User: The target is cyanate hydratase from Gammaproteobacteria.
Target sequence: MITCRTQVTDMIQSAKILKGIKWSQIAEVVGQSKEWSTAACLGQMAMTKQQAEAVGALLALTDEAIAWLQFVPYKGSLPTEVPTDPEYQSA
Starting minibinder, which serves as the first template: SKEKKRKFINAATTLLDFLDEDAKEDDDEEDKETIKELKKLLKEAQEDPSKVEKFIKWLEKYIKKYVKKNGADKDDISLYENAIKIMQDYIA

Computed backbone of the complex, before any changes:
Amino acid sequence: MITCRTQVTDMIQSAKILKGIKWSQIAEVVGQSKEWSTAACLGQMAMTKQQAEAVGALLALTDEAIAWLQFVPYKGSLPTEVPTDPEYQSA
Amino acid sequence: SKEKKRKFINAATTLLDFLDEDAKEDDDEEDKETIKELKKLLKEAQEDPSKVEKFIKWLEKYIKKYVKKNGADKDDISLYENAIKIMQDYIA
Repeated sequence: MITCRTQVTDMIQSAKILKGIKWSQIAEVVGQSKEWSTAACLGQMAMTKQQAEAVGALLALTDEAIAWLQFVPYKGSLPTEVPTDPEYQSA
Repeated sequence: SKEKKRKFINAATTLLDFLDEDAKEDDDEEDKETIKELKKLLKEAQEDPSKVEKFIKWLEKYIKKYVKKNGADKDDISLYENAIKIMQDYIA
């Protein structure tokens, strides 16, 4: 069970090492630069559902981890109480 | 705290792994050696909190040099600035 966003980044790092996958390969499935894609994996930006699913397929991530990739835990300040932000979904 | 320490380690290891992959692709011996030394200092900083500030300062210095050498891209800046901010929160 995932209880914090850093666990998802740890899962990605472990999967990268086990599968021999590079950040550039992750970027290829995300469709962004390798810098943006790495930052998104760190939780600095939210991935779209399509991007998160592509990363999850590449790295064999759980559906729970894929869901966490679609949210930013902080916007440089306070944590959100809910993994899903209704304003982001309705926009 | 445990959460801040976890975030620090997570950001530092991810950023160093990213930089290491890039240095290996470019076959840049100077960068590979610097990253090796930064990884060693990170391991020491995990066991000795007094070394955390030194690690962050050295990493920041390397990143500024790296960005100037390879160009300043908006995505590059975002990755580096946000990772450093997470690390600085650990010692703030």
Everything said here about structure or binding is the output of a structure prediction model; no assay has measured any of it. Trial 1 makes one mutation in the binder's first helix, E21→V. Does it favour or disfavour binding to the target?

Model: It is predicted to disfavour binding, and by a wide margin, so the template stays as it is. In the template, the binder's E21 forms a salt bridge with the target's K16, hydrogen-bonds to the backbone of the target's W23, and packs against K22 and W23. With V21 the model no longer places the binder on the target with any confidence, so there are no new contacts to compare. A likely reason is that valine has neither the negative charge to pair with K16 nor a polar group to hydrogen-bond with W23.

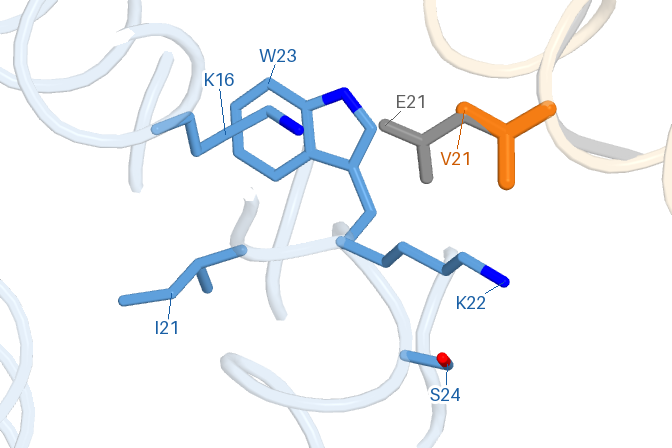
E21→V on the binder, laid onto the earlier design's pose, with the old side chain in gray, the new one in orange and the target's K16, I21, K22, W23 and S24 in blue. Throughout, dashed lines are the polar contacts of just the one model drawn; only those that persist from model to model count as bonds in the text.

User: Trial 2 combines E21→V with a second mutation, N82→V, in the binder's last helix. Does the pair leave the binding affinity intact?

Model: No, the predicted affinity drops sharply, and the template is again unchanged. N82 sits at the other end of the interface, where it hydrogen-bonds to the target's Q44 and packs against it. Valine could still pack there but could not make a side-chain hydrogen bond. As in trial 1, the model gives no trustworthy placement for the double mutant. Since E21→V alone already has a similar outcome, this trial says little about what N82→V does by itself.

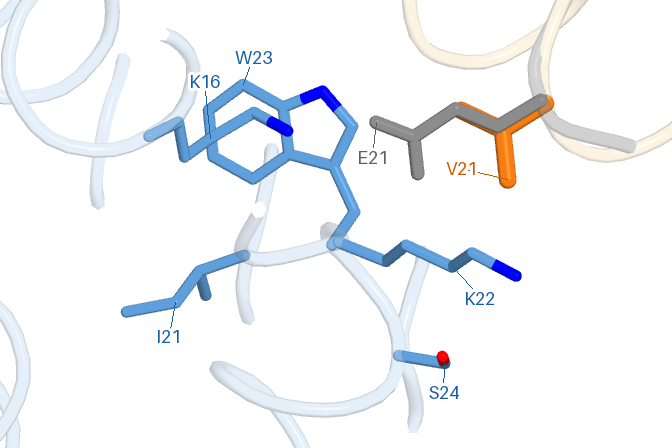
E21→V from the double mutant, laid onto the earlier design's pose, beside the target's K16, I21, K22, W23 and S24.

User: Trial 3 is R6→Y, near the start of the first helix. In the template, R6 hydrogen-bonds to the target's T6 and forms a salt bridge with its D10. Any binding penalty from replacing it?

Model: None is predicted; it's a bonus, and R6→Y enters the template. The contacts at this position don't explain why. Y6 has no lasting contact with the target in this model, and the neighbouring N10 loses its packing on the target's T6 and T9 and its hydrogen bond to D10. The binder shifts, however, and its last helix gains hydrogen bonds: D76 to the target's S33, S78 to Q44 and Y80 to E35. Those gains may outweigh the losses, but that is only an inference.

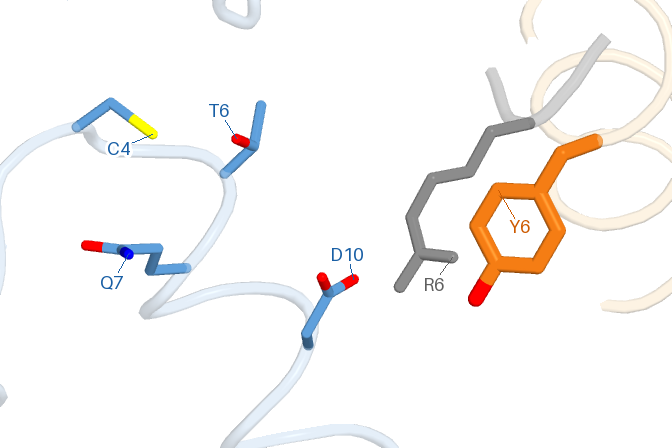
R6→Y on the binder, near the target's C4, T6, Q7 and D10.

User: Trial 4 makes two mutations in the new template: K7→V in the first helix and L79→N in the last. Do they favour or disfavour binding?

Model: Together they disfavour it strongly, according to the prediction, and neither is kept. K7 has no lasting contact with the target, and neither does V7. L79 does: it packs on the target's E35, T38 and A39. N79 hydrogen-bonds to S33 instead, and the binder settles into a different pose. Swapping a greasy side chain for a polar one probably costs packing that a single hydrogen bond doesn't repay. Still, the two mutations were made together, so the loss can't be assigned to L79→N with certainty.

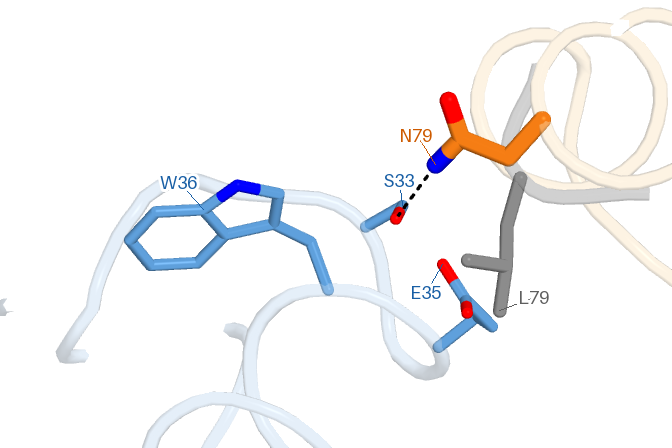
L79→N on the binder, with the old binder laid onto the new pose, near the target's S33, E35 and W36.

User: Trial 5 is T14→V, in the middle of the first helix. Is affinity intact after that?

Model: Yes, roughly intact by prediction, so the template keeps T14. In this template T14 hydrogen-bonds to the target's Q13 and packs on L42. V14 gives up the hydrogen bond but packs on Q13, W23 and L42. The binder also shifts: Y6 and N10 now pack on the target's T6, and N10 on T9 too, while E25 loses a hydrogen bond to S24 and Y80 loses one to E35. The simplest reading is a trade, with polar contacts exchanged for packing at little net change.

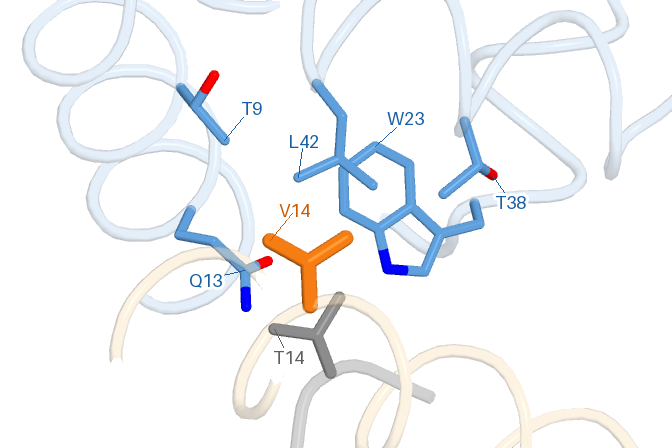
T14→V on the binder, near the target's T9, Q13, W23, T38 and L42.

User: Trial 6 pairs S1→M, in the loop at the very start of the binder, with Y80→H in the last helix. Any binding penalty?

Model: Yes, a plain one in the prediction, and both mutations are dropped. Residue 1 has no lasting contact with the target before or after. Y80 hydrogen-bonds to the target's E35 and packs on it, whereas H80 hardly reaches it. The nearby S78 also loses its hydrogen bond to Q44. Histidine is smaller than tyrosine, which may be why it falls short of E35. The contacts point to position 80, but no trial separates the two mutations.

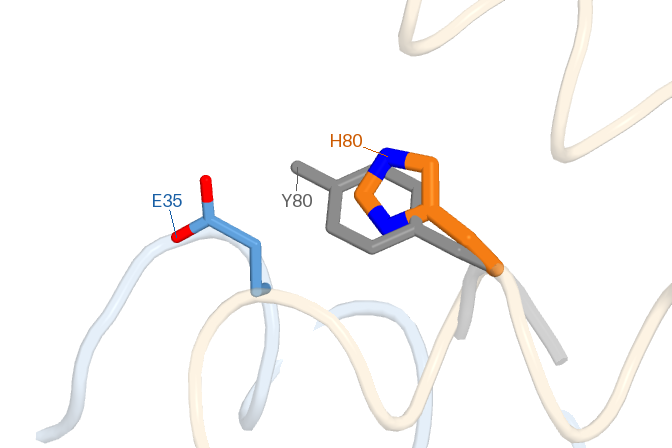
Y80→H on the binder, beside the target's E35.

User: Trial 7 also changes both ends of the interface, with N10→V in the first helix and A83→T in the last. Do these favour or disfavour binding?

Model: They are predicted to favour it, and both join the template alongside Y6. N10 and A83 have no lasting contact with the target beforehand. Afterwards, V10 packs on the target's T6, T9 and D10, and T83 hydrogen-bonds to Q44. The pose shifts as well, bringing Y6 against T6, Q7 and D10. Some hydrogen bonds disappear: T14 to Q13, E25 to S24 and D76 to S33. Valine's greasy side chain plausibly suits the packing at position 10, while threonine brings a hydroxyl that alanine lacks. How much each mutation contributes isn't resolved.

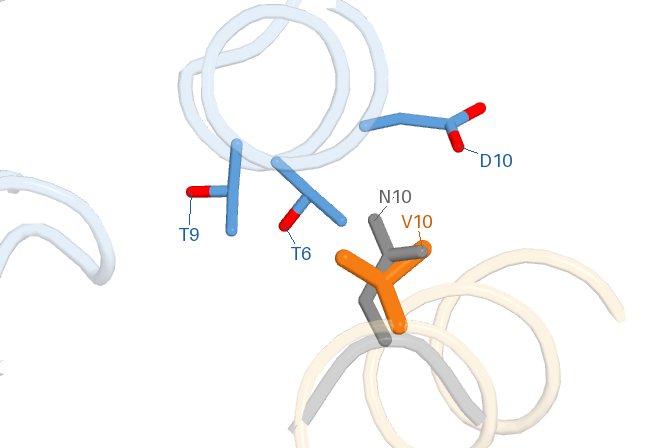
N10→V on the binder, with the old binder laid onto the new pose, near the target's T6, T9 and D10.

User: Trial 8 is D75→E, in the last helix. Is the binder's affinity left intact?

Model: Yes, the model expects about the same affinity, and D75 stays in the template. D75 hydrogen-bonds to the target's S33 and packs on W36, and E75 does exactly the same. The two residues carry the same charge and differ only in length, so this spot seems to tolerate either acid.

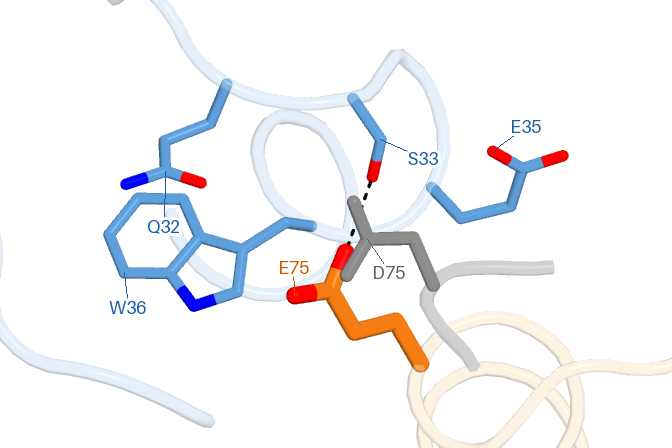
D75→E on the binder, near the target's Q32, S33, E35 and W36.

User: Trial 9 is E3→H, close to the start of the first helix. Any penalty for binding?

Model: None to speak of in the prediction, and no bonus either, so the template keeps E3. Neither E3 nor H3 holds a lasting contact with the target. The one recorded change is elsewhere, where D17 stops packing on the target's Q13. A side chain that makes no steady contact can probably change its charge here without much consequence.

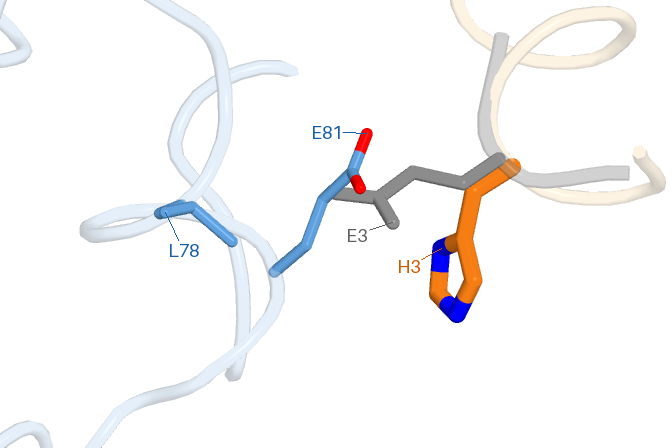
E3→H on the binder, with the target's L78 and E81 drawn.

User: Trial 10 returns to position 6, with Y6→L. Y6 now packs on the target's T6, Q7 and D10 and hydrogen-bonds to D10. Does leucine favour or disfavour binding?

Model: Leucine disfavours it in the prediction, so Y6 stays. L6 keeps only the packing on T6. Around it, V10 loses its contact with D10, D17 its contact with Q13, and D75 its contact with W36. Three hydrogen bonds appear elsewhere, from T14 to Q13, D76 to S33 and Y80 to E35, yet the design still ranks lower. Leucine is greasy but has no ring and no hydroxyl, so it probably can't cover the same surface or bond to D10.

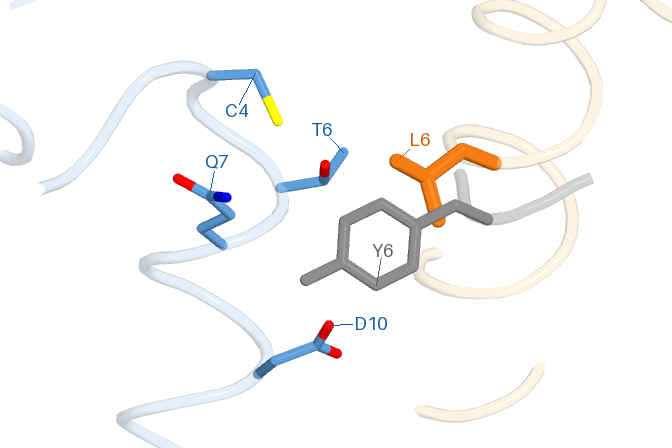
Y6→L on the binder, near the target's C4, T6, Q7 and D10.

User: Trial 11 tries T14→V again, this time in a template that carries Y6, V10 and T83. Is affinity intact now?

Model: No, the predicted affinity increases, and V14 joins the template. T14 was packing on the target's W23 and L42; V14 packs on both and on Q13 as well. The binder's T13 also begins to pack on the target's Q13, though D22 ends up close to E35, which has the same charge. In trial 5 this mutation gave up a hydrogen bond to Q13. The present template has no such bond to lose, which may be why the same swap now pays.

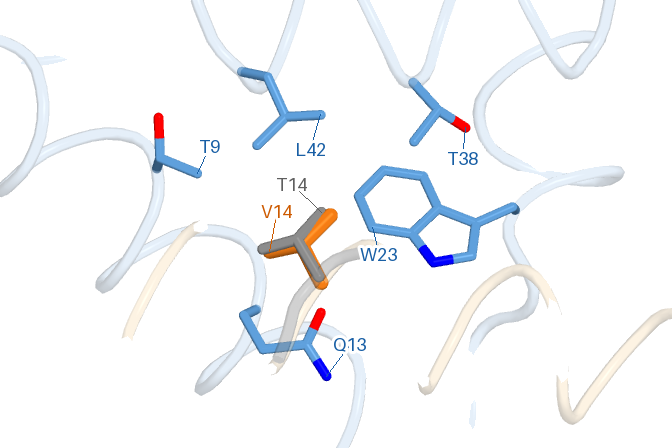
T14→V on the binder in the later template, near the target's T9, Q13, W23, T38 and L42.

User: Trial 12 is Y6→H, which keeps a ring and a polar group at position 6. Any binding penalty?

Model: Yes, a large one is predicted, and Y6 is retained. H6 still packs on the target's T6 and still hydrogen-bonds to D10, but it no longer packs on Q7 or D10. Histidine's smaller ring probably covers less of this surface. The surviving hydrogen bond shows that this bond alone isn't enough, though the lost packing hardly accounts for so large a drop.

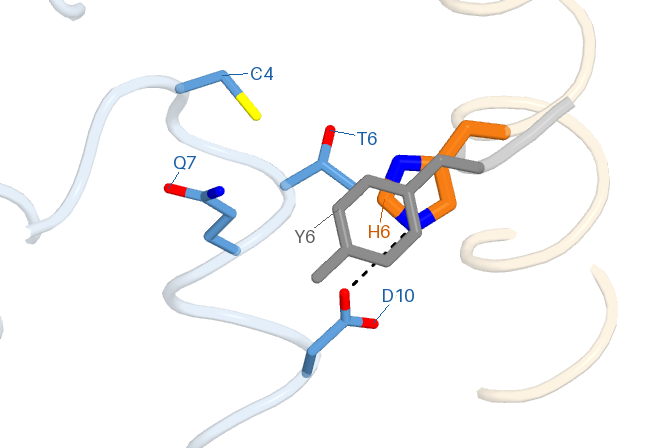
Y6→H on the binder, near the target's C4, T6, Q7 and D10.

User: Trial 13 puts an acid at the same position, Y6→D. Does it favour or disfavour binding?

Model: It strongly disfavours binding in the model, and the template is unchanged. D6 has no lasting contact with the target. Its neighbours suffer too: K7 and V10 both lose their packing on T6, and V10 also leaves D10. A new hydrogen bond from D76 to S33 doesn't compensate. Aspartate is short and negatively charged, and the target's D10 is negative as well, so repulsion probably adds to the loss of the ring.

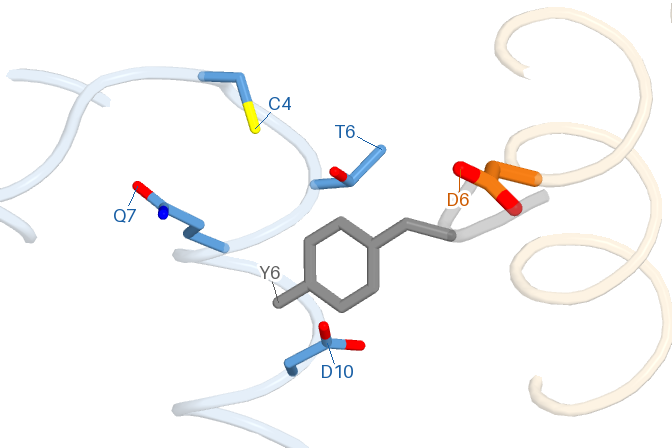
Y6→D on the binder, near the target's C4, T6, Q7 and D10.

User: Trial 14 moves one residue along, to K7→N. K7 packs on the target's T6 in this template. Does affinity survive the change intact?

Model: It does better than that: affinity is predicted to increase, and N7 is carried forward. N7 replaces the packing with a hydrogen bond to T6. Asparagine is shorter than lysine and uncharged, and its polar side chain seems a reasonable partner for a threonine.

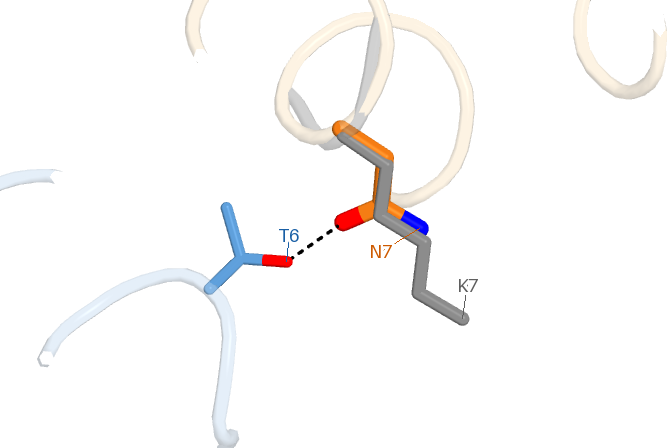
K7→N on the binder, beside the target's T6.

User: Trial 15 is D89→E, near the far end of the last helix. Any penalty there?

Model: None is predicted, and no bonus, so D89 remains. Neither D89 nor E89 has a lasting contact with the target, and the charge is unchanged. A mutation this conservative, away from the interface, would be expected to matter little.

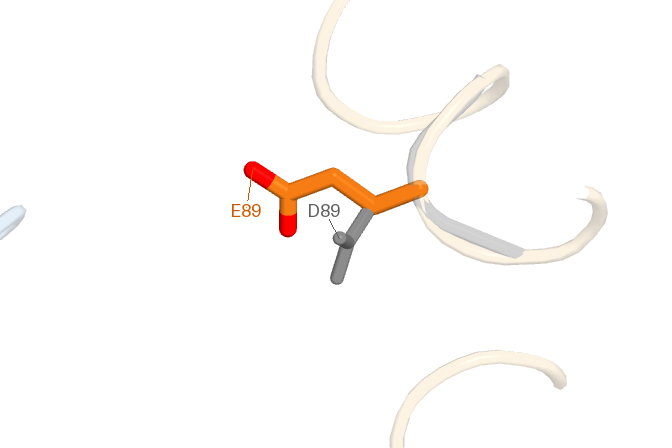
D89→E on the binder, with no target residue close enough to be drawn.

User: Trial 16 reverses an earlier change, V14→T, in the template that now also has N7. Does it favour or disfavour binding?

Model: It disfavours binding by a wide margin in the prediction, so V14 stays. T14 packs on the target's T9, W23 and L42 but loses Q13, and the binder's T13 loses Q13 as well. Farther away, D75 no longer hydrogen-bonds to S33, nor T83 to Q44, while E25 gains a hydrogen bond to S24 and Y66 one to E35. Threonine is more polar than valine, so it probably suits this packing site less well. That alone doesn't explain why the drop is so large.

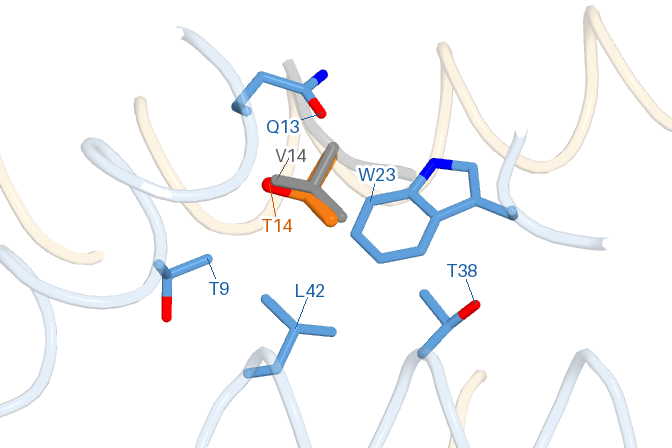
V14→T on the binder, near the target's T9, Q13, W23, T38 and L42.

User: Which design is the best overall, then?

Model: The template left standing after trial 14, which carries R6→Y, K7→N, N10→V, T14→V and A83→T. It is predicted to bind far better than the starting design, and the model is confident of its interface.
Best design: SKEKKYNFIVAATVLLDFLDEDAKEDDDEEDKETIKELKKLLKEAQEDPSKVEKFIKWLEKYIKKYVKKNGADKDDISLYENTIKIMQDYIA

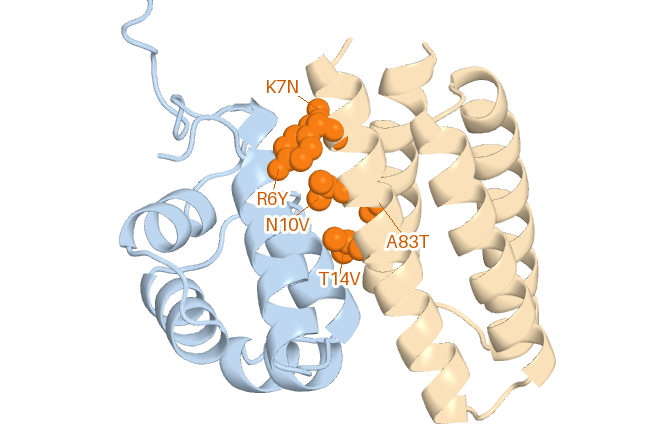
The whole complex, with the target in pale blue, the binder in pale orange and the side chains that differ from the start as orange spheres.

User: What does this target want from a binder?

Model: The predictions favour a first helix that does most of the work, supported by the last helix. At position 6, facing the target's T6, Q7 and D10, they favour tyrosine over arginine, leucine, histidine and aspartate. A large aromatic ring with a hydroxyl fits that pattern; a smaller side chain or a second acid beside D10 is best avoided. Position 7 does well with a short polar residue such as asparagine, which can hydrogen-bond to T6.

Position 14 faces Q13, W23 and L42 and favours valine, although its advantage over threonine depends on the rest of the design. Valine at position 10 also looks useful against T6, T9 and D10, as does threonine at 83 for bonding to Q44, but those two were only tested together.

The target's K16 calls for an acid, and E21 is the clearest case: removing its charge is predicted to be ruinous. D17 also pairs with K16, and D22 and E25 pair with K34, so keeping those acids is sensible, though none of the three was varied. At position 75, either acid serves beside S33 and W36.

On the last helix, a greasy L79 against E35, T38 and A39 looks worth protecting, and Y80 may be too, but each was changed only alongside another mutation. Positions 3 and 89, which have no steady contact with the target, offer little to gain from the changes tried.